Nanobody swaps against a pyrimidine/purine nucleoside phosphorylase

The target was pyrimidine/purine nucleoside phosphorylase from Prochlorococcus marinus.

Target sequence: MIQKKTLGVMLEGGYEFKTASRKLMQIHSGKLNVKIEGDQDWTFITEGMDFNVPKNSSFCLEVLELVNYTCSYFDD

Starting nanobody, numbered sequentially: QVQLVESGGGLVQPGGSLRLSCAASGFTVSDYTMAWFRQAPGKEREGVSWLSSFGGRATYVDSVKDRFTISRHNANNTVYLQMNMLKPEDTAIYYCAAWPAVTGDDLGPPERYWGQGTQVTVSS

Here is the predicted structure of the unmutated complex.
């Protein structure tokens, strides 16, 4: 089992990610909307909230206000 | 090599209009998120409007909503920002930016490409 964490900053804009491993995104500041593959609607996320991305998936972000985040990676 | 070249800035009176252009080379504009940022003197560079690589949806920050329109012209590989009802607070250097979808498993911001900027001045 491999697990790592990264810390990052994302400026305003639209981002598309394709993923192999499951991830937990923790938002420390800023605002975004997220849509994970298979979802019907976007979900609003802000400071203190998080969301999971399933393995072998993709997700889109619309960053409305610069975001500081932690991303945790899971092996299963 | 990726290049972004902005044009169309200038001096305009309040209530006026300008159309900015961002000519792209080295990639296809429909494959990338295309964005406009601006930086006023003494302030941080801030996002204004963007077209995401997914779905073609345009997004605008609240301060420009209903006044600015971003569009993409694939035939000339160019993105435009139509700015209407301009206000003095819109005065800034406007930058075109672009980045691709991230296809590797490591989540992080993709490399962002920037143009040189074009000055917009809204003054009586």
């Amino acid at each position: 089992m491999i697990q790592k964490k990264t810390l990052g900053v994302m400026l305003e804009g639209g981002y598309e990610f394709k993923t192999a491993s499951r991830k937990l995104m923790q938002i420390h500041s800023g605002k975004l909307n997220v849509k994970i593959e298979g979802d019907q609607d976007w979900t609003f996320i802000t400071e203190g909230m998080d969301f999971n991305v399933p393995k072998n998936s993709s997700f889109c972000l619309e960053v409305l206000e610069l975001v500081n985040y932690t991303c945790s990676y899971f092996d299963d | 090599q990726v290049q972004l070249v902005e044009s169309g800035g200038g001096l305009v009176q309040p209530g006026g209009s300008l159309r900015l252009s961002c000519a792209a080379s080295g990639f296809t504009v429909s494959d990338y998120t295309m964005a406009w940022f601006r930086q006023a003197p003494g302030k941080e560079r801030e996002g204004v409007s963007w077209l995401s690589s997914f779905g073609g949806r345009a997004t605008y920050v609240d301060s420009v909503k209903d006044r600015f329109t971003i569009s993409r012209h694939n035939a000339n590989n160019t993105v435009y920002l139509q700015m209407n009802m301009l206000k003095p607070e819109d005065t800034a250097i406007y930058y075109c930016a672009a980045w691709p979808a991230v296809t590797g498993d490591d989540l992080g911001p993709p490399e962002r490409y920037w143009g040189q900027g074009t000055q917009v001045t809204v003054s009586s």

All structures and binding effects were predicted by computation, and none was measured.

1. Swapping nanobody alanine 58 to proline and leucine 107 to isoleucine was predicted to stabilize the complex. Position 58, in CDR2, made no steady contact either way. In CDR3, Ile107 kept leucine's place in a largely hydrophobic pocket formed by target Phe17, Lys23, Met25, Phe59 and Cys71, but lost Tyr69. The contacts did not explain the gain. This mutant became the current lead.

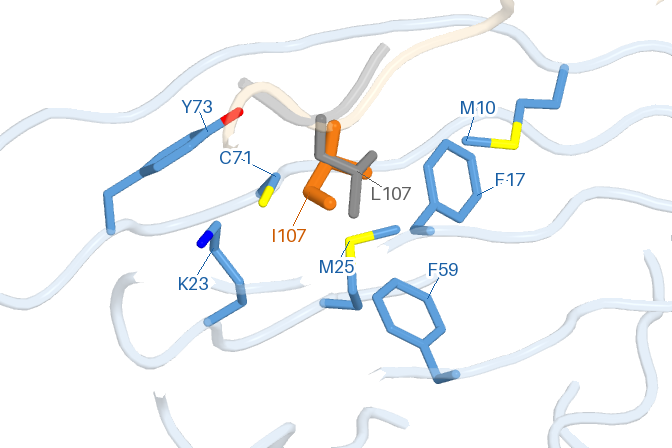
Leucine 107 to isoleucine near Phe17, Met25 and Phe59, with the old side chain gray, the new one orange and target residues blue. Each close-up shows one of several predicted models, with close polar atoms joined by dashes; the text goes by what most predictions agree on, which may be fewer bonds.

2. Threonine 33 to lysine, with glycine 104 to arginine, was predicted to destabilize the complex severely. CDR1's Thr33 had hydrogen-bonded to the backbone of target Gly14, while Gly104 only grazed target Lys18. The mutant could not be placed reliably; either long, positive side chain may have been hard to accommodate.

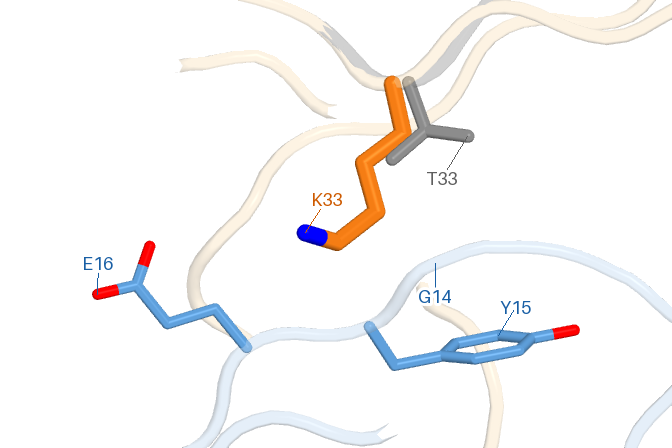
Threonine 33 to lysine, overlaid on the lead's pose near target Gly14, Tyr15 and Glu16.

3. Serine 52 to threonine and phenylalanine 54 to methionine, both in CDR2, brought a large predicted destabilization. Position 52 lost its hydrogen bond to target Glu62. Phe54 had covered target Gly14, Tyr15, Glu16, Trp42, Cys60 and Glu62, whereas methionine reached only Glu16 and Cys60. New hydrogen bonds nearby apparently could not compensate.

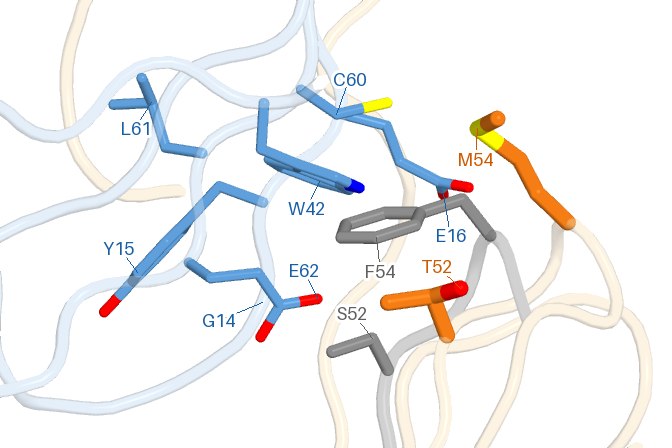
Serine 52 to threonine and phenylalanine 54 to methionine near target Glu16, Trp42 and Glu62.

4. With tryptophan 50 to tyrosine and proline 109 to asparagine, the complex was predicted to be greatly destabilized. CDR2's Trp50 had lain against target Glu12, Gly13, Val63 and Leu64 and hydrogen-bonded to Glu62. The smaller tyrosine touched only Gly13 and Gly14, a loss that may have outweighed Asn109's new hydrogen bonds to target Val9 and Tyr15.

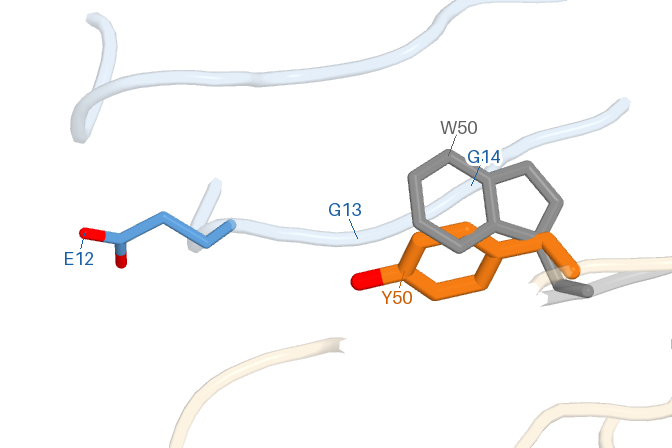
Tryptophan 50 to tyrosine near target Glu12, Gly13 and Gly14, with the old binder overlaid on the new pose.

5. Pairing tryptophan 50 to tyrosine with isoleucine 107 to valine was predicted to destabilize the complex. Valine preserved isoleucine's contacts. Tyr50 again missed target Val63 and Leu64, and positions 50 and 52 both lost their hydrogen bonds to target Glu62, making tyrosine the likelier cause.

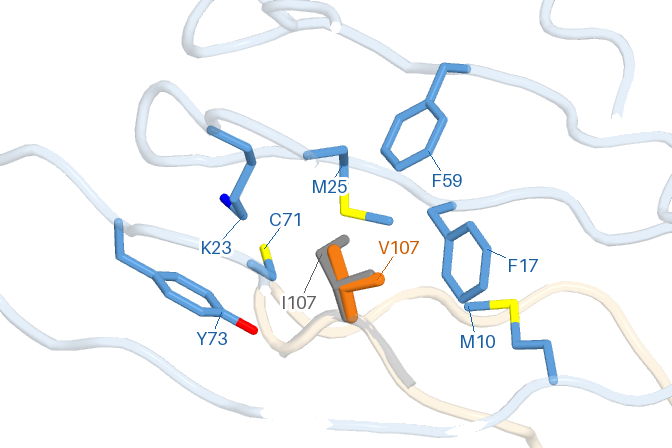
Isoleucine 107 to valine among target Phe17, Met25, Phe59 and Cys71.

6. The CDR3 swaps threonine 103 to isoleucine and arginine 112 to tyrosine were predicted to stabilize the complex. Thr103 had lacked a steady partner. Ile103 nestled against target Tyr15 and Phe17 and made backbone hydrogen bonds with Glu16 and Lys18, as neighboring strands do. Tyr112 kept arginine's contacts, adding packing against target Tyr15 and a hydrogen bond to the Leu11 backbone. Either swap could have helped, and both entered the current lead.

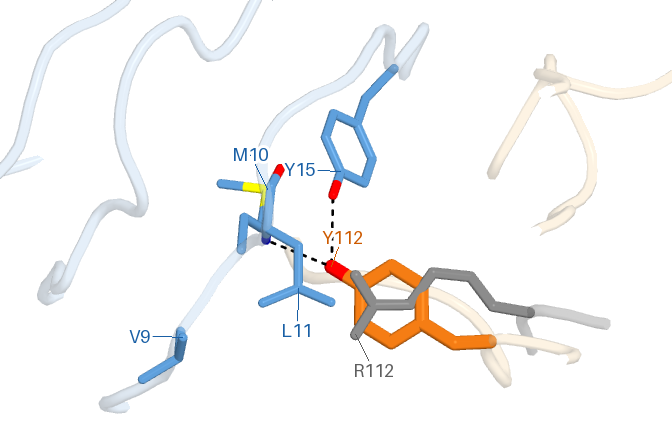
Arginine 112 to tyrosine beside target Leu11 and Tyr15.

7. Predicted destabilization followed from valine 102 to asparagine together with isoleucine 107 to methionine. Methionine reproduced isoleucine's contacts. Asn102 gave up valine's packing on target Lys18 for Phe17 and backbone bonds with Glu16 and Lys18. Meanwhile, nanobody Ile103 lost its bond to Lys18 and Asp106 its salt bridge to target Lys4, suggesting a less favorable loop arrangement.

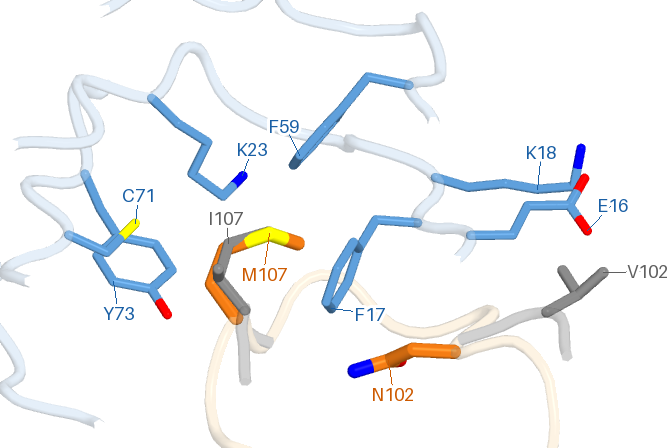
Valine 102 to asparagine and isoleucine 107 to methionine near target Phe17, Lys18 and Phe59.

8. Threonine 59 to serine plus valine 102 to leucine left predicted stability essentially unchanged. Either residue at CDR2 position 59 merely brushed target Glu62. Leu102 added target Glu16 to valine's contact with Lys18, without evident benefit, and the current lead stayed.

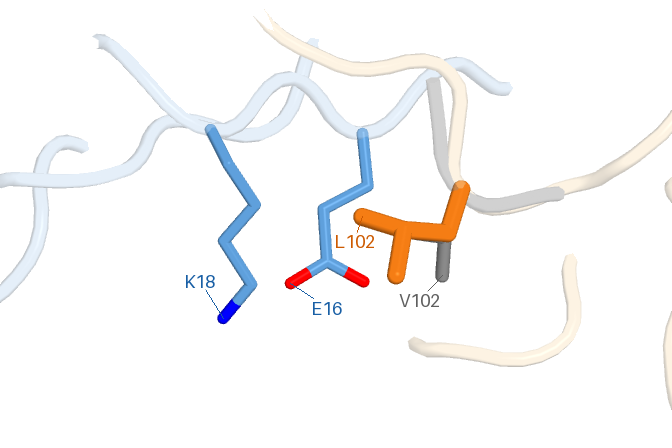
Valine 102 to leucine beside target Glu16 and Lys18.

9. A mutant combining tryptophan 50 to tyrosine and aspartate 105 to leucine was predicted to destabilize the complex sharply, and its position was uncertain. Asp105, in CDR3, had hydrogen-bonded to the backbone of target Ala20 and Ser21 and formed a salt bridge with Lys23. Leucine's side chain could do neither, which probably compounded the loss of tryptophan.

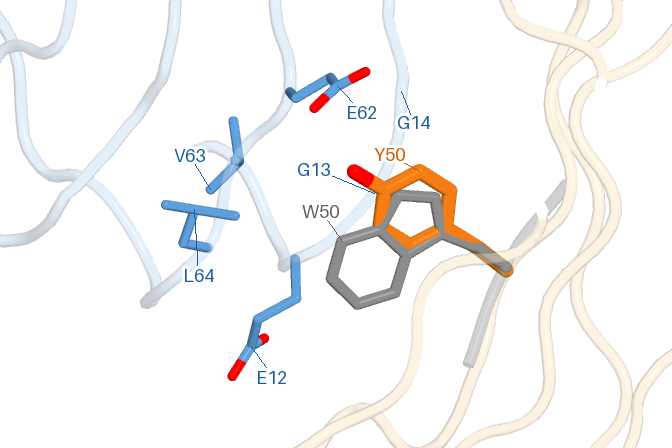
Tryptophan 50 to tyrosine near target Glu12, Glu62 and Leu64.

10. Tryptophan 50 to methionine and valine 102 to tryptophan were together predicted to be strongly destabilizing. Trp102 touched the same target residues as the tolerated leucine. Met50 retained only target Gly13, losing Glu12, Leu64 and the Glu62 hydrogen bond. Although nanobody Arg57 gained a salt bridge to Glu62, a flexible chain seemed a poor substitute for the broad indole ring.

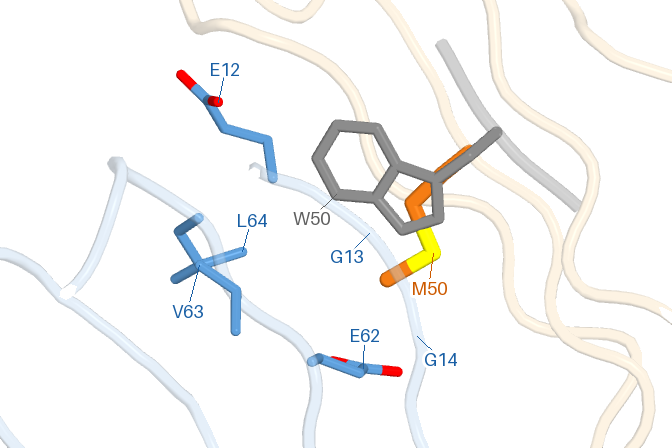
Tryptophan 50 to methionine near target Gly13, Glu62 and Leu64.

11. Changing isoleucine 103 to leucine and proline 110 to phenylalanine was predicted to stabilize the complex. Leucine kept isoleucine's contacts. In CDR3, where Pro110 had made no steady contact, Phe110 settled against target Met10, Tyr15, Phe17 and Tyr69. Covering this aromatic-rich patch was the likelier source of the gain, though neither swap was tested alone. Both joined the current lead.

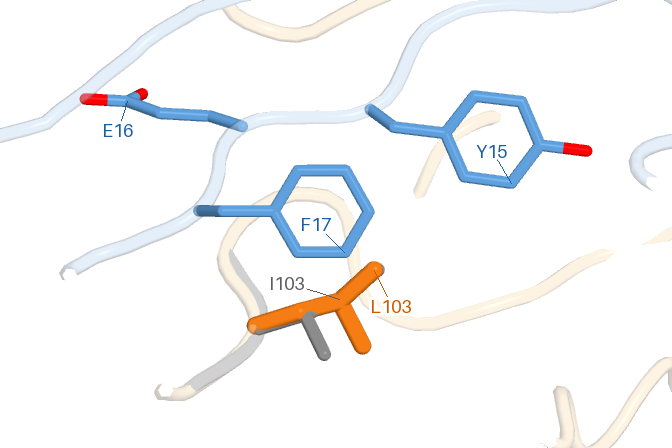
Isoleucine 103 to leucine beside target Tyr15, Glu16 and Phe17.

12. Reverting isoleucine 107 to leucine and tyrosine 112 to arginine was predicted to destabilize the complex. Leu107 gained target Met10 but lost Phe59 and a backbone hydrogen bond to Tyr69. Arg112 gave up the target Leu11 hydrogen bond and Tyr15 packing. Nanobody Phe110 also slipped off Met10 and Phe17, suggesting that these neighbors depended on one another.

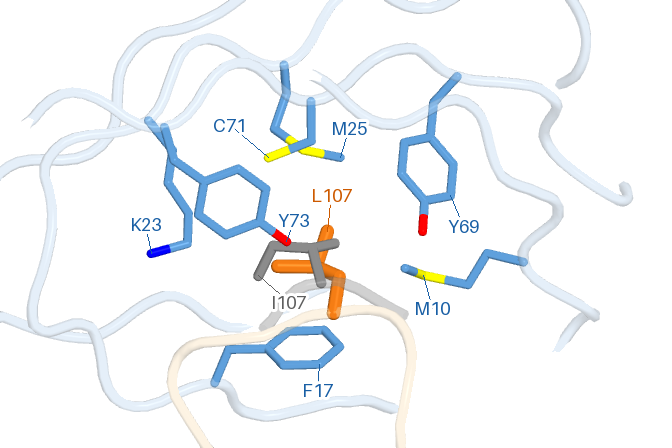
Isoleucine 107 to leucine among target Met10, Phe17, Met25 and Tyr69.

13. For phenylalanine 54 to tyrosine with glycine 104 to leucine, the prediction was a large destabilization. Tyr54 traded packing on target Glu16 and Glu62 for hydrogen bonds to Glu62 and the Leu61 backbone. Leu104 leaned on target Lys18, while nanobody Asp105 lost a hydrogen bond to target Ser21. These modest changes hardly explained the drop, although the loop may have needed glycine's flexibility.

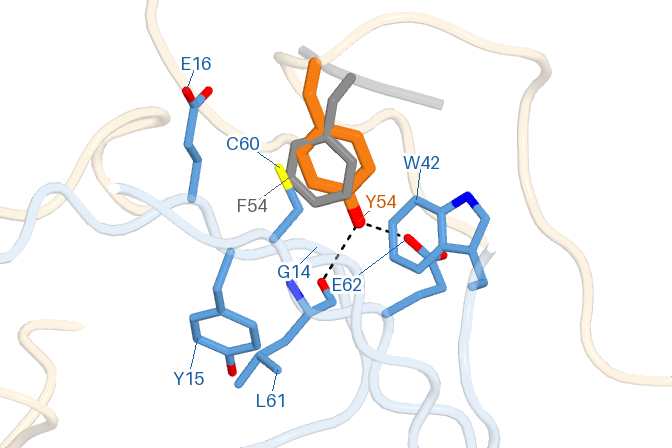
Phenylalanine 54 to tyrosine near target Trp42, Leu61 and Glu62.

14. Isoleucine 107 to serine and phenylalanine 110 to asparagine were predicted to destabilize the complex greatly, leaving no dependable binding orientation. The original residues had shared target Phe17 and Tyr69, and smaller polar replacements presumably left that hydrophobic surface poorly covered.

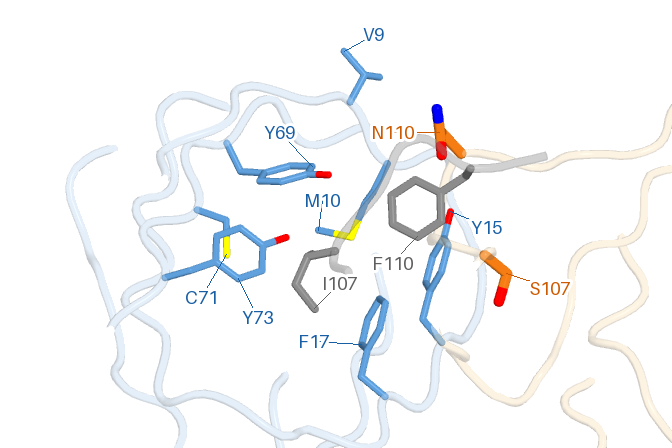
Isoleucine 107 to serine and phenylalanine 110 to asparagine, overlaid on the lead's pose near target Phe17 and Tyr69.

15. Severe destabilization was predicted for valine 102 to proline with tyrosine 112 to asparagine, and the mutant's placement was unresolved. Proline may have distorted the backbone that paired with target Glu16 and Lys18, while asparagine lacked tyrosine's reach toward target Leu11 and Tyr15.

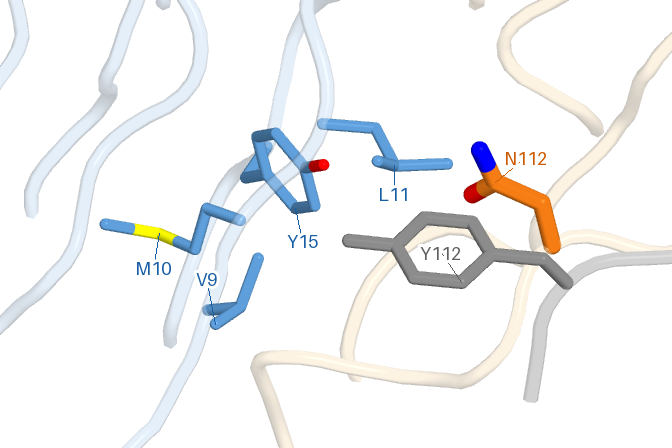
Tyrosine 112 to asparagine, overlaid on the lead's pose near target Leu11 and Tyr15.

16. Alanine 101 to serine and tyrosine 112 to glycine were predicted to destabilize the complex heavily, with no trustworthy arrangement emerging. Serine could in principle have kept Ala101's backbone bond to target Glu16. Glycine offered no side chain to target Leu11 and Tyr15, and so was the stronger suspect.

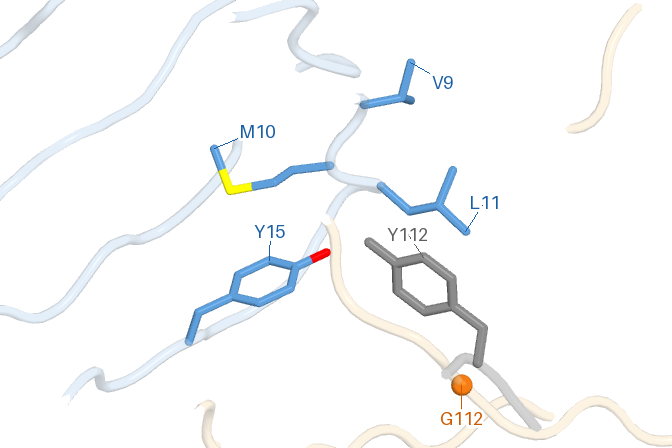
Tyrosine 112 to glycine, overlaid on the lead's pose near target Leu11 and Tyr15.

17. Swapping phenylalanine 54 to glycine and tryptophan 99 to phenylalanine caused a large predicted destabilization and left the docking uncertain. CDR3's Trp99 had covered target Glu12, Gly13 and Tyr15 and hydrogen-bonded to the Gly14 backbone. Phenylalanine lacked its ring NH donor, and Gly54 had no ring at all; both losses probably mattered.

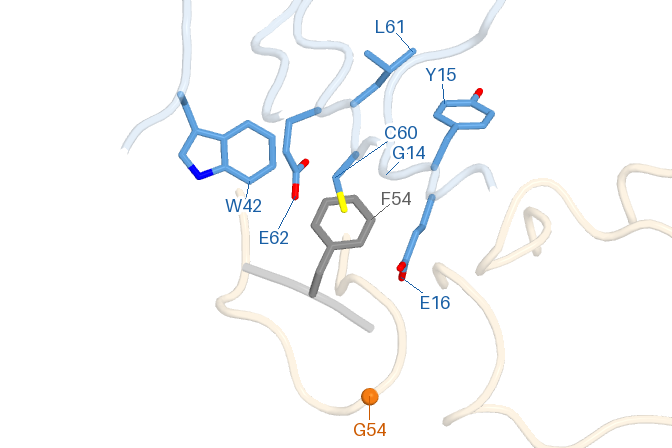
Phenylalanine 54 to glycine, overlaid on the lead's pose near target Tyr15, Trp42 and Cys60.

18. The mutant carrying leucine 103 to threonine and phenylalanine 110 to leucine was predicted to destabilize the complex. Thr103 kept its backbone bonds but no longer packed against target Tyr15 and Phe17, while Leu110 fell short of target Met10 and Tyr69. Backbone pairing apparently could not replace hydrophobic coverage.

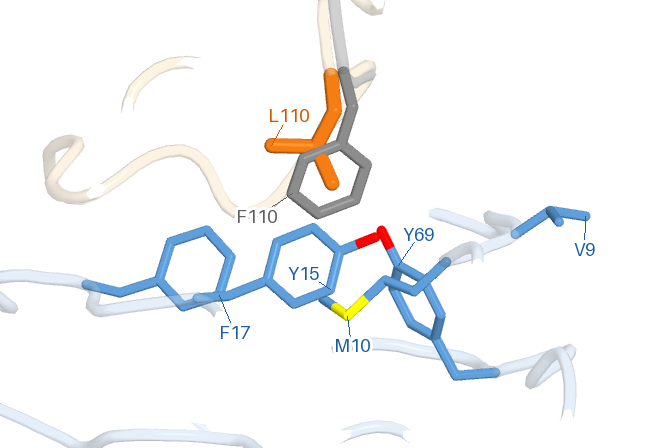
Phenylalanine 110 to leucine near target Met10, Tyr15, Phe17 and Tyr69.

19. Leucine 103 to tryptophan plus aspartate 105 to phenylalanine was predicted to be strongly destabilizing. The bulky Trp103 lost target Tyr15 and the backbone bond with Lys18. Phe105 lay against target Lys18, Thr19 and Ala20 but forfeited the Ala20 and Ser21 hydrogen bonds and the Lys23 salt bridge, suggesting that this loop preferred a carboxylate.

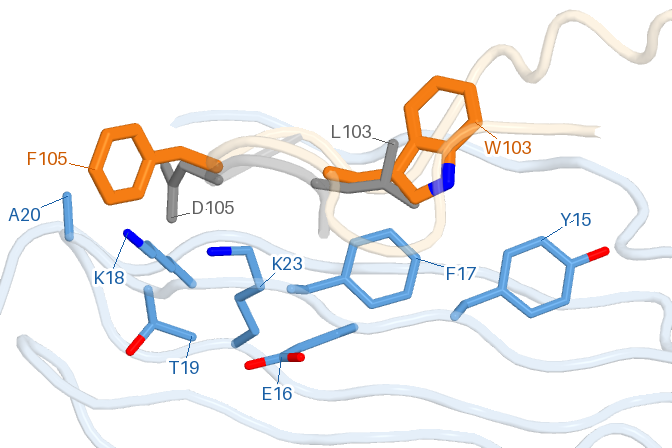
Leucine 103 to tryptophan and aspartate 105 to phenylalanine near target Phe17, Ala20 and Lys23.

The best design overall was mutant 11, which carried Pro58, Leu103, Ile107, Phe110 and Tyr112. Its confidently modelled complex was predicted to be far more stable than the starting one.

Final nanobody: QVQLVESGGGLVQPGGSLRLSCAASGFTVSDYTMAWFRQAPGKEREGVSWLSSFGGRPTYVDSVKDRFTISRHNANNTVYLQMNMLKPEDTAIYYCAAWPAVLGDDIGPFEYYWGQGTQVTVSS

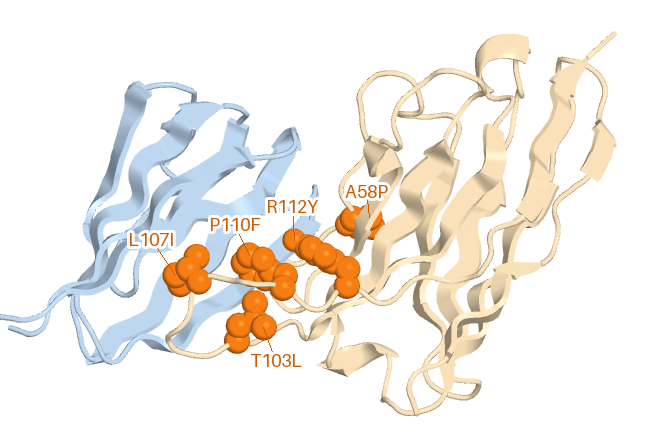
The final complex, with the target pale blue, the nanobody pale orange and side chains that differ from the start as orange spheres.

Although swaps always came in pairs, the predictions favored a consistent pattern. Nanobody Trp50, Phe54 and Trp99 laid broad rings over the target's Glu12 to Glu16 stretch, with the tryptophans hydrogen-bonding to Glu62 and Gly14. Leucine or isoleucine at 103, isoleucine at 107 and phenylalanine at 110 covered the hydrophobic surface around target Phe17, while Tyr112 engaged target Leu11 and Tyr15. The CDR3 backbone paired with target Glu16 and Lys18, and aspartates 105 and 106 answered target Lys23 and Lys4. The changes to avoid, by these predictions, were shrinking the aromatic anchors, putting small polar residues on the hydrophobic surface, removing the charge at 105, and adding bulk at 104 or proline at 102.